The target is a DJ-1/PfpI domain-containing protein from Oomycota.

Target sequence: MSTVEGEPRAVMIPIADGTEEIEAIAVADVLTRGGMKVTLASVGRKLQNIVTMSQGTKVQGDIAIETCEDLSFDLIMCPGGPGAQQLHDCAELITMLQKQKRQGRYYGGICAAPAVVLLPHGLLDAGPVTTHPYESKMTGVDYRSNERVAVNGMCVTSQGPGTAIEMGLKLVELLCSPEKAKSVAQAMVV

Starting nanobody binder, numbered sequentially along its chain: EVQLVESGGGLVQPGGSLTLSCAASGFTISSKSVAWYRQAPGKKRELVAGIYSGDFTQYMDSVKGRFTISRDNAKNSVYLQMNSLRAEDTAVYYCATYPRGTLFLVEEEAELWGQGTLVTVSS

Predicted starting complex, target first:
């Protein structure tokens, strides 16, 4: 395993104007505590990779999404919020997500992202998947799970900002170990 | 005395332009997300465009590139610039406000609606 060899698992979280802060940052925080290297990739060709997130927080991404196309990630996790539409529209991101699925590597989304980003691009297989309750209502799609975090093979989905820490902990469990996830949760007072 | 007033509707030929205005009174619109909805006869009301409290915008697919939503805090108003109008844009247009921090501009979360302004696109 690459983690046994001292190389941390690599994660990419795309961020855009309107991205939900809790979903992007809490998942990034939890995965970092789990020993993973998290890259925040800006979407929308933003000057200096600075995005203004859904609640007005300015965050500088580590790199631009167009520079990530040749990189490999063990996980790509799409946050929601009003910014999910920009993720949907980002050809570089969609190509990377489709490659992730073809190669059997982890990908996922939270809140609006399963419905707005994953579903329209053929990234949701039959099985336990979830999204924000409003997206389920708006799309008319009966998502196959009401679980706060749903795992369907390599696709991990969750419902919203209030489930972000839970999603991060599940991802630590899946990519690292149940023991690491428990240790991270205890240190976070979860 | 809290209200939203739409204006700027009218009759226009295909390919023409209109600017709709949504003026707020009794509260400050800059702290709110605002959406424009439209309802054509016999159709369900549909989201056209939205501007969130952080000023990022959202558009339905059929209006992208033709419509622009904007905010003018000094005039306590939100505008919808409609260019390259088509017959299918004919509808009553409503503006609605949402609480600060709203993530979904769905009808159920709207706090306040205007009375509507009619846009007719016909030769």
């Amino acid at each position: 395993m690459s983690t046994v060899e001292g190389e941390p698992r690599a994660v990419m979280i795309p961020i855009a104007d309107g991205t939900e802060e809790i979903e992007a940052i809490a998942v990034a925080d939890v995965l970092t505590r789990g020993g993973m290297k998290v890259t925040l990739a800006s979407v929308g060709r933003k000057l200096q990779n600075i995005v203004t997130m859904s609640q007005g927080t300015k965050v500088q991404g580590d790199i631009a999404i167009e520079t990530c196309e040749d990189l490999s990630f063990d996980l790509i996790m799409c946050p929601g919020g009003p910014g999910a539409q920009q993720l949907h529209d980002c050809a570089e991101l969609i190509t990377m997500l489709q490659k992730q699925k073809r190669q059997g590597r982890y990908y996922g989304g939270i809140c609006a992202a399963p419905a707005v980003v994953l579903l329209p691009h053929g990234l949701l297989d039959a099985g336990p998947v979830t999204t924000h309750p409003y997206e389920s209502k708006m799309t008319g799609v009966d998502y196959r799970s009401n679980e706060r975090v749903a795992v369907n093979g390599m696709c991990v989905t969750s419902q919203g900002p209030g489930t972000a820490i839970e999603m991060g902990l599940k991802l630590v469990e899946l990519l690292c170990s149940p023991e690491k996830a428990k240790s991270v949760a205890q240190a976070m007072v979860v | 005395e809290v209200q939203l007033v739409e204006s700027g509707g009218g009759l226009v030929q295909p390919g023409g332009s209109l600017t709709l205005s949504c003026a707020a009174s009794g509260f400050t619109i800059s702290s709110k997300s605002v959406a424009w909805y439209r309802q054509a006869p016999g159709k369900k009301r549909e989201l056209v465009a939205g501007i969130y409290s952080g000023d990022f915008t959202q558009y339905m697919d059929s209006v992208k590139g033709r419509f622009t939503i904007s905010r003018d805090n000094a005039k306590n108003s939100v505008y919808l610039q409609m260019n390259s109008l088509r017959a299918e844009d004919t509808a009553v247009y409503y503006c609605a406000t949402y609480p600060r921090g709203t993530l979904f501009l769905v009808e159920e979360e709207a706090e306040l609606w205007g009375q509507g302004t009619l846009v007719t696109v016909s030769s």

Nothing here is measured: all structures and outcomes are computed predictions.

The first mutant carries p.Phe104Gly in CDR3, where binder Phe104 lies against target Cys111, Ala112, His132, Tyr134 and Glu135. With this substitution, the binder is predicted to hold the target far less firmly than the starting design does. No reliable pose emerges, probably because glycine leaves empty the space the ring fills.

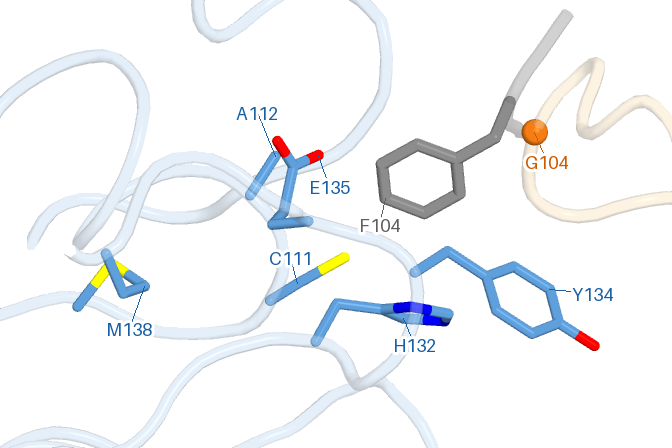
Binder p.Phe104Gly near target Cys111, His132 and Tyr134, with the old side chain gray, the new residue orange and target residues blue. These views use one predicted model apiece and draw its polar contacts as dashes; only those that persist from model to model count as bonds in the text.

Again from the start, the next mutant combines p.Tyr52Phe in CDR2 with p.Gly101Ala and p.Glu109Gln in CDR3. Binder Tyr52 rests on target Pro82, the Gly101 backbone hydrogen-bonds to target Gln55, and Glu109 both touches and hydrogen-bonds to target Tyr134. It would seem that the trio leaves predicted affinity lower. Binder Phe52 and Gln109 keep those contacts and Leu103 gains target Pro161, but Ala101 only grazes target Gln55. The lost backbone bond may be the cost, though no substitution is isolated.

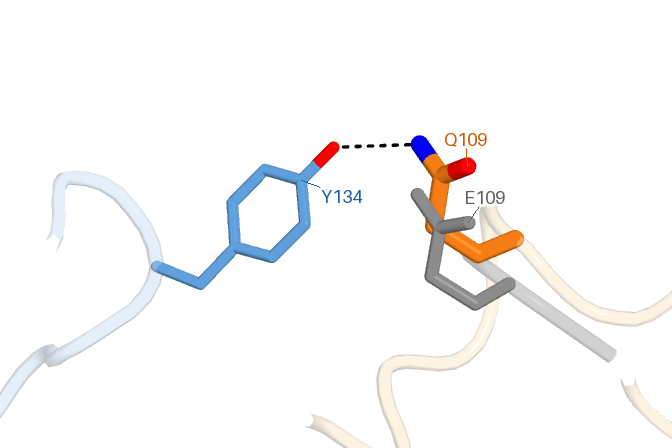
Binder p.Glu109Gln beside target Tyr134.

Logged p.Gly54Val in CDR2 with p.Glu109Ala. Binder Gly54 has no steady partner, while Glu109 engages target Tyr134. Predicted affinity for the target: improved, making this the best design so far. Binder Val54 meets target Ser54 and Gln55, Leu103 also reaches target Ser54, and Ala109 makes no lasting contact. The added packing plausibly outweighs the lost hydrogen bond, but the two effects cannot be separated.

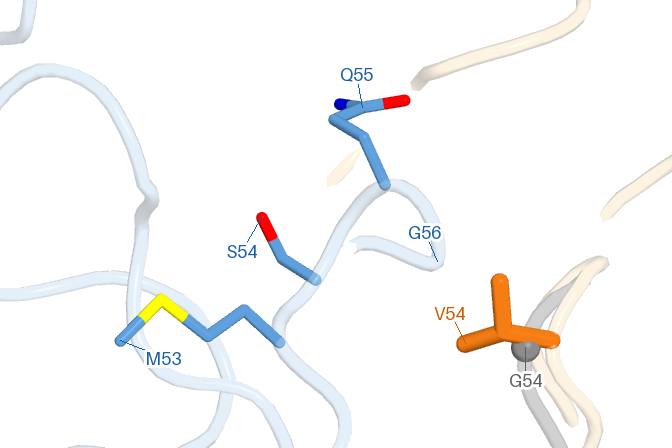
Binder p.Gly54Val beside target Met53, Ser54, Gln55 and Gly56.

With Val54 and Ala109 carried forward, p.Tyr52Ala replaces the binder ring that sits on target Pro82. I'd call it a clear loser for predicted binding, far behind the best design so far. The binder cannot be placed with confidence. Aromatic rings stack well on proline, and alanine is probably too short to stand in.

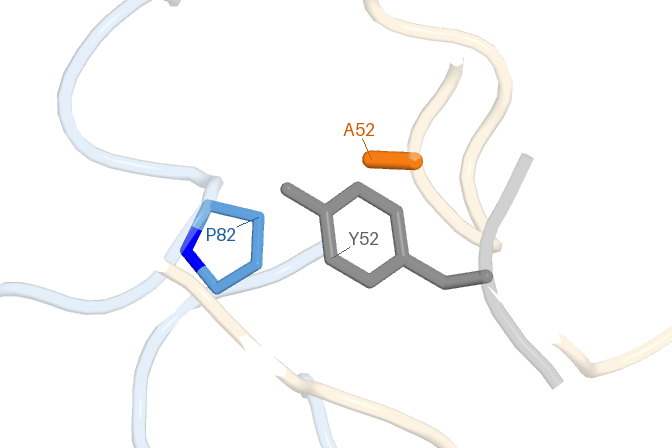
Binder p.Tyr52Ala beside target Pro82.

The next mutant pairs p.Tyr52Leu with p.Val106Ser in CDR3, changing residues that touch target Pro82 and Tyr134, respectively. Comment attached to the pair: seems to hurt modelled binding badly. The pose is too uncertain to read. Leucine lacks a flat face and serine offers little nonpolar surface, so either could be responsible.

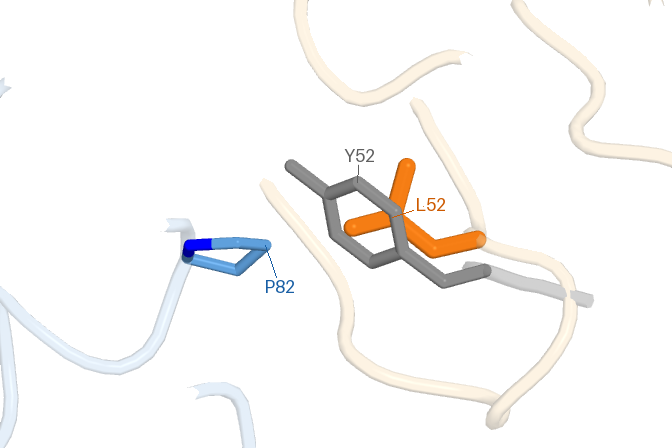
Binder p.Tyr52Leu beside target Pro82.

Next come p.Val54Gly and p.Leu103Phe. Binder Val54 contacts target Ser54 and Gln55, and Leu103, in CDR3, contacts target Ser54 and Pro82. With both substitutions, the binder is expected to hold the target much less firmly. No dependable pose results, which could reflect the missing valine, the bulkier ring or both.

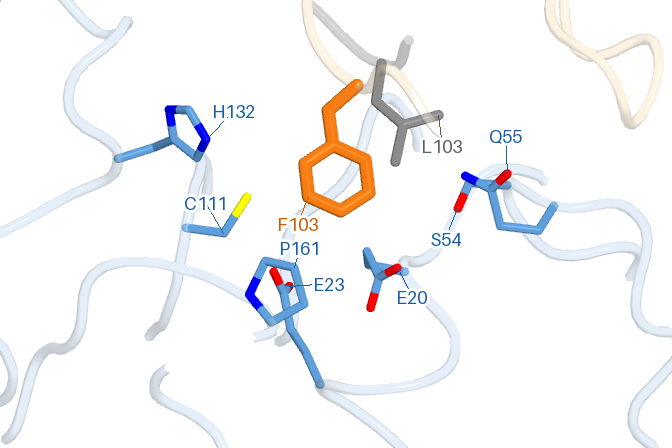
Binder p.Leu103Phe among target Glu20, Ser54, Gln55, Cys111 and Pro161.

Another mutant joins p.Thr57Pro to p.Leu103Phe. Binder Thr57, in CDR2, has no steady target contact, while Leu103 leans on target Ser54 and Pro82. It would seem that this pair leaves computed affinity far lower. The binder's placement is unresolved. Proline might distort CDR2, although the phenylalanine shared with the previous mutant is also a suspect.

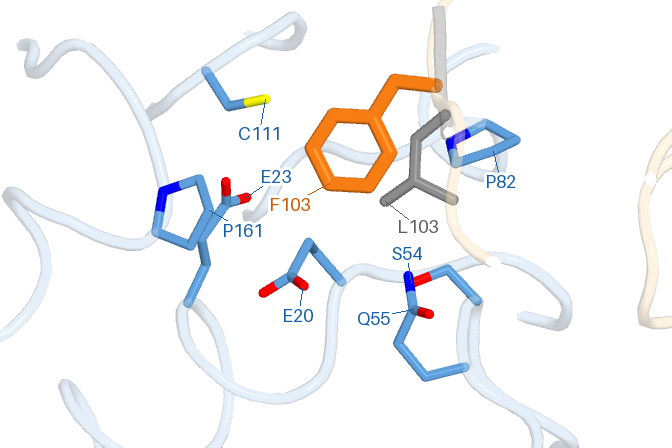
Binder p.Leu103Phe among target Glu20, Ser54, Pro82 and Pro161.

Logged p.Phe56Tyr in CDR2, where binder Phe56 lies against target Asp17 and Pro82. Predicted affinity for the target: roughly maintained, and the best design so far stands. Tyrosine keeps both contacts, adds target Gln86 and hydrogen-bonds to the backbone of target Pro82. These additions bring no evident gain, perhaps because the hydroxyl gives up water to make its bond.

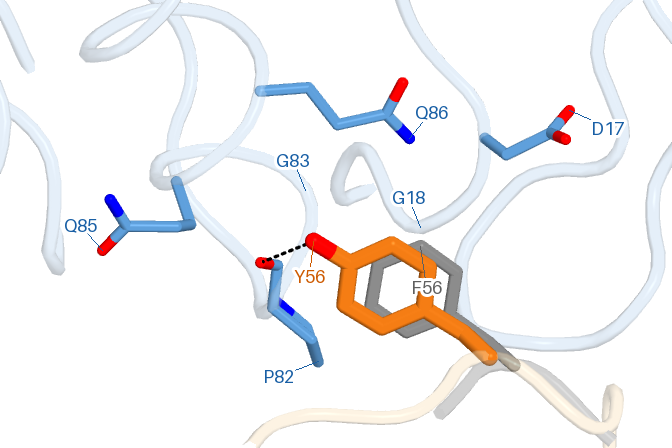
Binder p.Phe56Tyr near target Asp17, Pro82 and Gln86.

The next mutant carries p.Tyr52Phe, p.Val54Ile and p.Gly101Arg. Beforehand, binder Tyr52 touches target Pro82, Val54 touches target Ser54 and Gln55, and the Gly101 backbone bonds to target Gln55. I'd call the set a heavy loser for predicted binding. It yields no trustworthy pose. Larger side chains at binder positions 54 and 101 may crowd the target loop around Gln55, but the missing Tyr52 hydroxyl could also matter.

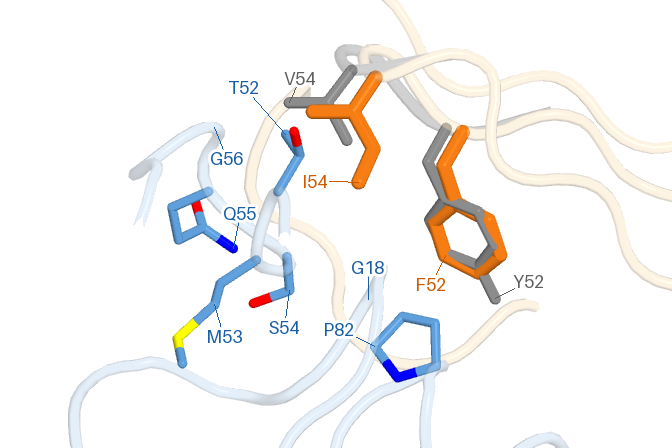
Binder p.Val54Ile and p.Tyr52Phe near target Ser54, Gln55 and Pro82.

Here p.Val54Asn accompanies p.Val106Tyr. Binder Val54 sits against target Ser54 and Gln55, and Val106 against target Tyr134. Comment attached to this mutant: seems to hurt predicted binding severely. New contacts cannot be assigned reliably. One compact nonpolar side chain turns polar and the other grows much larger, and either might spoil a close fit.

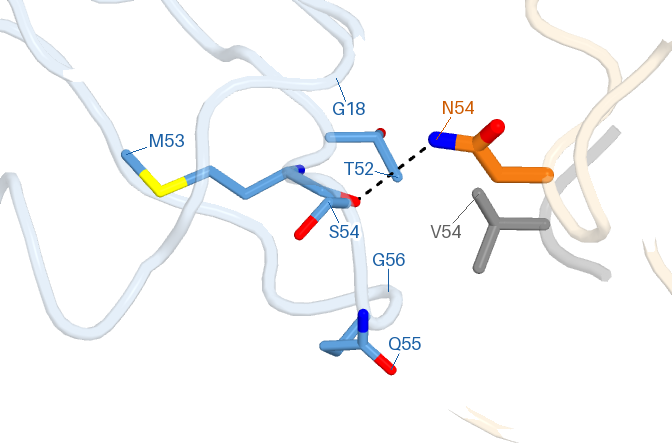
Binder p.Val54Asn near target Thr52, Met53, Ser54 and Gln55.

Now p.Leu103Phe comes alone, replacing the binder leucine that contacts target Ser54 and Pro82. With it, the binder is predicted to hold the target far less firmly. No convincing pose forms, suggesting that the rigid ring fits poorly where leucine sits. This substitution could by itself account for both earlier pairs containing it, so they say little about p.Val54Gly or p.Thr57Pro.

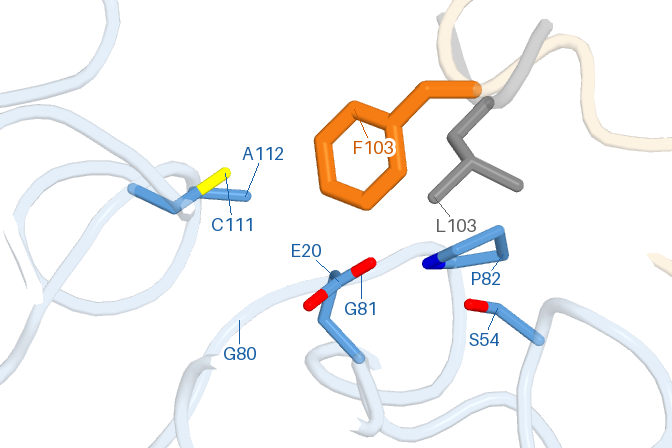
Binder p.Leu103Phe among target Glu20, Ser54, Gly81, Pro82 and Cys111.

The next mutant combines p.Phe56Asp and p.Phe104Ile. Binder Phe56 covers target Asp17 and Pro82, while Phe104 meets target Cys111, Ala112, His132, Tyr134 and Glu135. It would seem that the pair leaves modelled affinity much lower. The pose is uncertain. The new aspartate may be repelled by target Asp17, and isoleucine may not span the surface a ring covers.

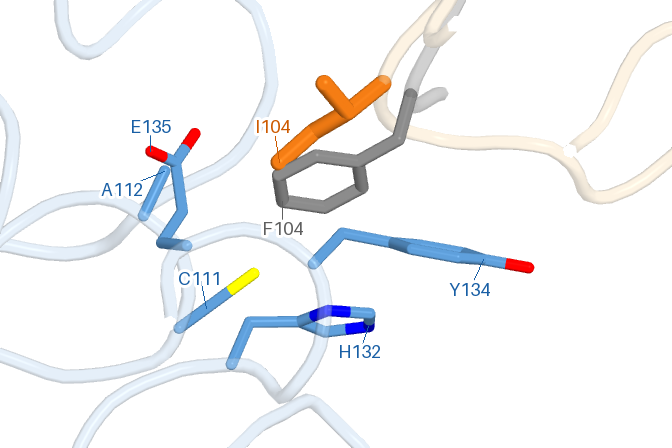
Binder p.Phe104Ile, laid onto the earlier design's pose, near target Cys111, His132 and Tyr134.

Logged p.Phe56Val, a single substitution of the binder ring facing target Asp17 and Pro82. Predicted affinity for the target: improved, and this becomes the best design so far. Valine keeps both partners, while binder Leu103 loses target Ser54 and Pro82. A ring appears unnecessary at binder position 56, but the contacts do not explain the gain.

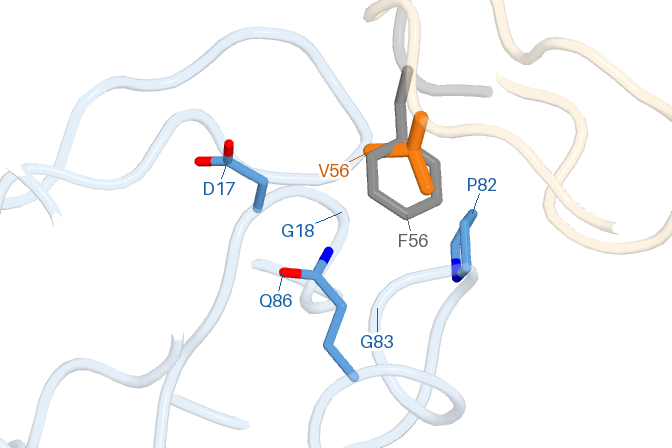
Binder p.Phe56Val near target Asp17, Gly18 and Pro82.

On the Val56 background come p.Pro99Gly, p.Phe104Tyr and p.Ala109Leu, all in CDR3. Binder Pro99 and Ala109 have no steady partners, and Phe104 contacts target Cys111, Ala112, His132, Tyr134 and Glu135. I'd call this a winner for predicted binding, and all three enter the best design so far. Binder Tyr104 gives up target Cys111 and Ala112, keeps the others and hydrogen-bonds to target Glu135. Binder Leu109 reaches target Tyr134, while Gly99 remains without a partner. The new bond, the added packing and a more flexible loop could each contribute.

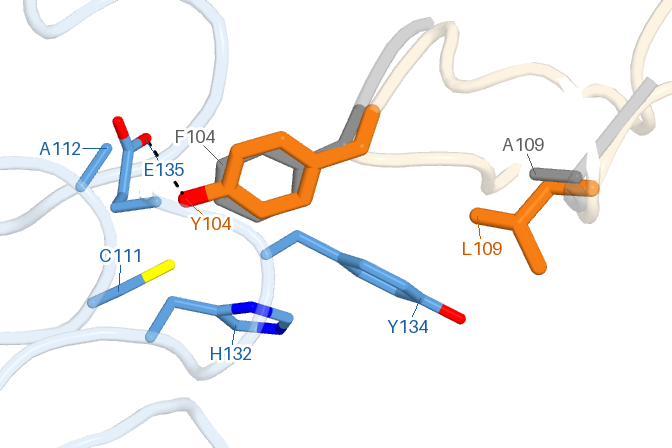
Binder p.Phe104Tyr and p.Ala109Leu near target His132, Tyr134 and Glu135.

The next mutant carries p.Val56Thr and p.Tyr104Phe. Binder Val56 touches target Asp17 and Pro82, and Tyr104 lies along target His132, Tyr134 and Glu135, hydrogen-bonding to the last. Comment attached to the pair: seems to hurt computed binding greatly. Binder Thr56 keeps only target Asp17, and Val54 loses a contact with target Thr52. Binder Phe104 regains target Cys111 and Ala112 but cannot make the hydrogen bond. That loss and the reduced CDR2 packing are both plausible causes.

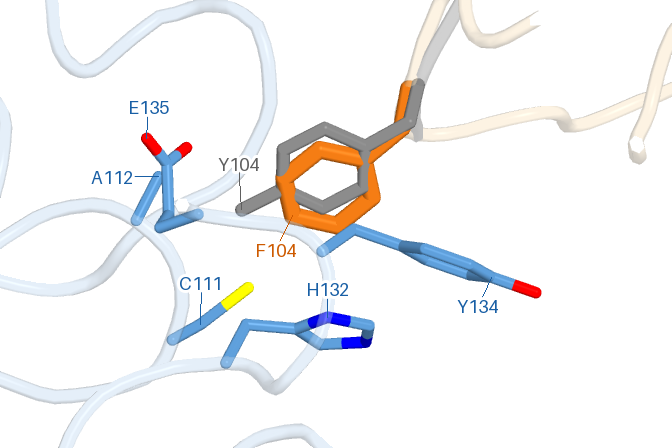
Binder p.Tyr104Phe near target Cys111, Ala112, His132, Tyr134 and Glu135.

Next, p.Leu109Asp changes the binder leucine resting on target Tyr134. With it, the binder is expected to hold the target less firmly. Aspartate hydrogen-bonds to that tyrosine instead of lying against it, while binder Leu103 loses target Pro161 and binder Glu108 loses target Tyr134. Nonpolar cover for this ring seems worth more here than a polar bond.

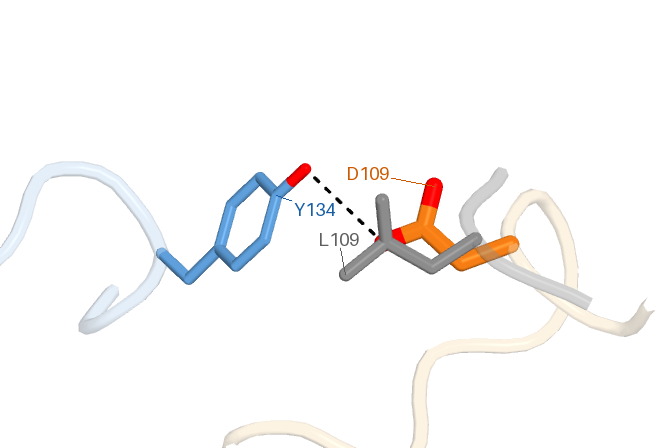
Binder p.Leu109Asp beside target Tyr134.

Another mutant combines p.Gly101Ile, p.Leu103Tyr and p.Tyr104Arg. Binder Gly101 bonds through its backbone to target Gln55, Leu103 touches target Glu20 and Pro161, and Tyr104 engages target His132, Tyr134 and Glu135. It would seem that these leave predicted affinity far lower. Binder Ile101 only brushes target Gln55, Tyr103 moves into the site Tyr104 held, and Arg104 forms a salt bridge with target Glu135. Binder Val56 loses target Pro82, and binder Val106 and Glu108 lose target Tyr134. CDR3 appears to shift, at a cost the salt bridge does not repay.

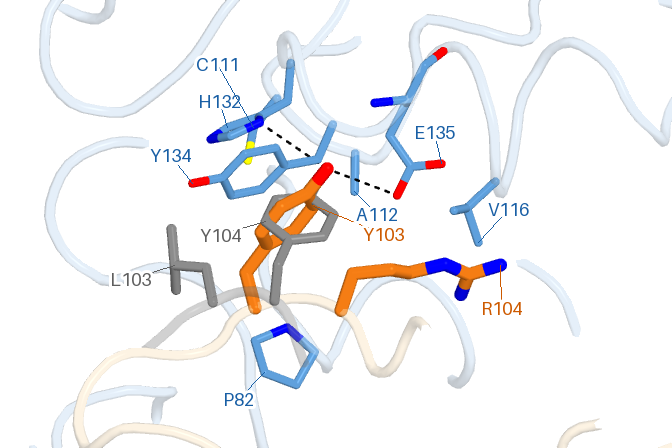
Binder p.Leu103Tyr and p.Tyr104Arg near target Cys111, His132, Tyr134 and Glu135.

Logged p.Val54Gly, p.Leu103Phe and p.Tyr104Phe. Binder Val54 contacts target Thr52 and Ser54, Leu103 contacts target Glu20 and Pro161, and Tyr104 hydrogen-bonds to target Glu135. Predicted affinity for the target: greatly worsened. Binder Gly54 has no steady contact, Phe104 stays in its site without the hydrogen bond, and Glu108 loses target Tyr134. Binder Phe103 meets target Glu20, Gly81, Pro82 and Cys111, yet it was unfavorable alone and may add to the damage here.

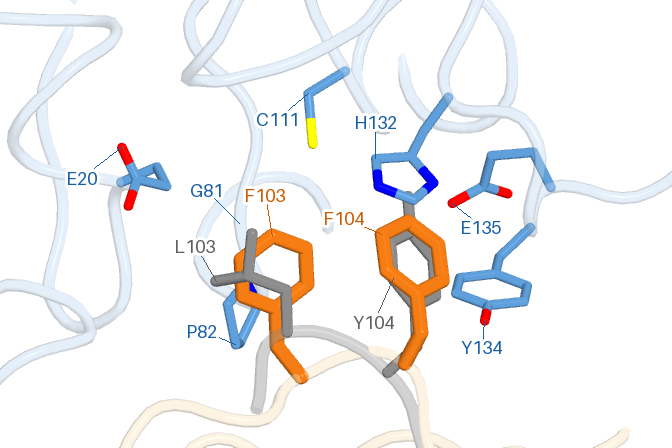
Binder p.Tyr104Phe and p.Leu103Phe near target Glu20, Pro82, Cys111 and Glu135.

The best design overall carries p.Gly54Val, p.Phe56Val, p.Pro99Gly, p.Phe104Tyr and p.Glu109Leu relative to the start. It ranks far above the start in predicted binding, and its interface is modelled with confidence.

Final sequence: EVQLVESGGGLVQPGGSLTLSCAASGFTISSKSVAWYRQAPGKKRELVAGIYSVDVTQYMDSVKGRFTISRDNAKNSVYLQMNSLRAEDTAVYYCATYGRGTLYLVEELAELWGQGTLVTVSS

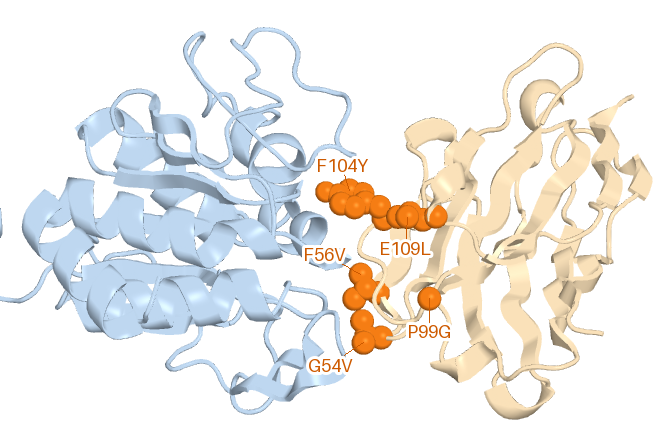
The whole final complex, with the target pale blue, the binder pale orange and side chains that differ from the start as orange spheres.

Against this target, the predictions favor two aromatic anchors on the binder: Tyr52 on target Pro82, and a ring at position 104 against target His132, Tyr134 and Glu135. Tyrosine at 104 adds a hydrogen bond to target Glu135, though its advantage over phenylalanine is never tested alone.

Around these anchors they favor aliphatic binder side chains: Val54 against target Thr52 and Ser54, Val56 against target Asp17 and Pro82, Leu103 against target Glu20 and Pro161, and Val106 and Leu109 joining Glu108 on target Tyr134. Binder Gly101 seems worth keeping for its backbone bond to target Gln55. Single substitutions support the choices at binder positions 56, 103 and 109, while those at 54, 101 and 106 rest on combined changes.

The predictions argue against stripping either anchor of its ring, placing phenylalanine at binder position 103 or placing aspartate at 109. Less certainly, they also disfavor small polar side chains at binder positions 54, 56 and 106, and added bulk at 101.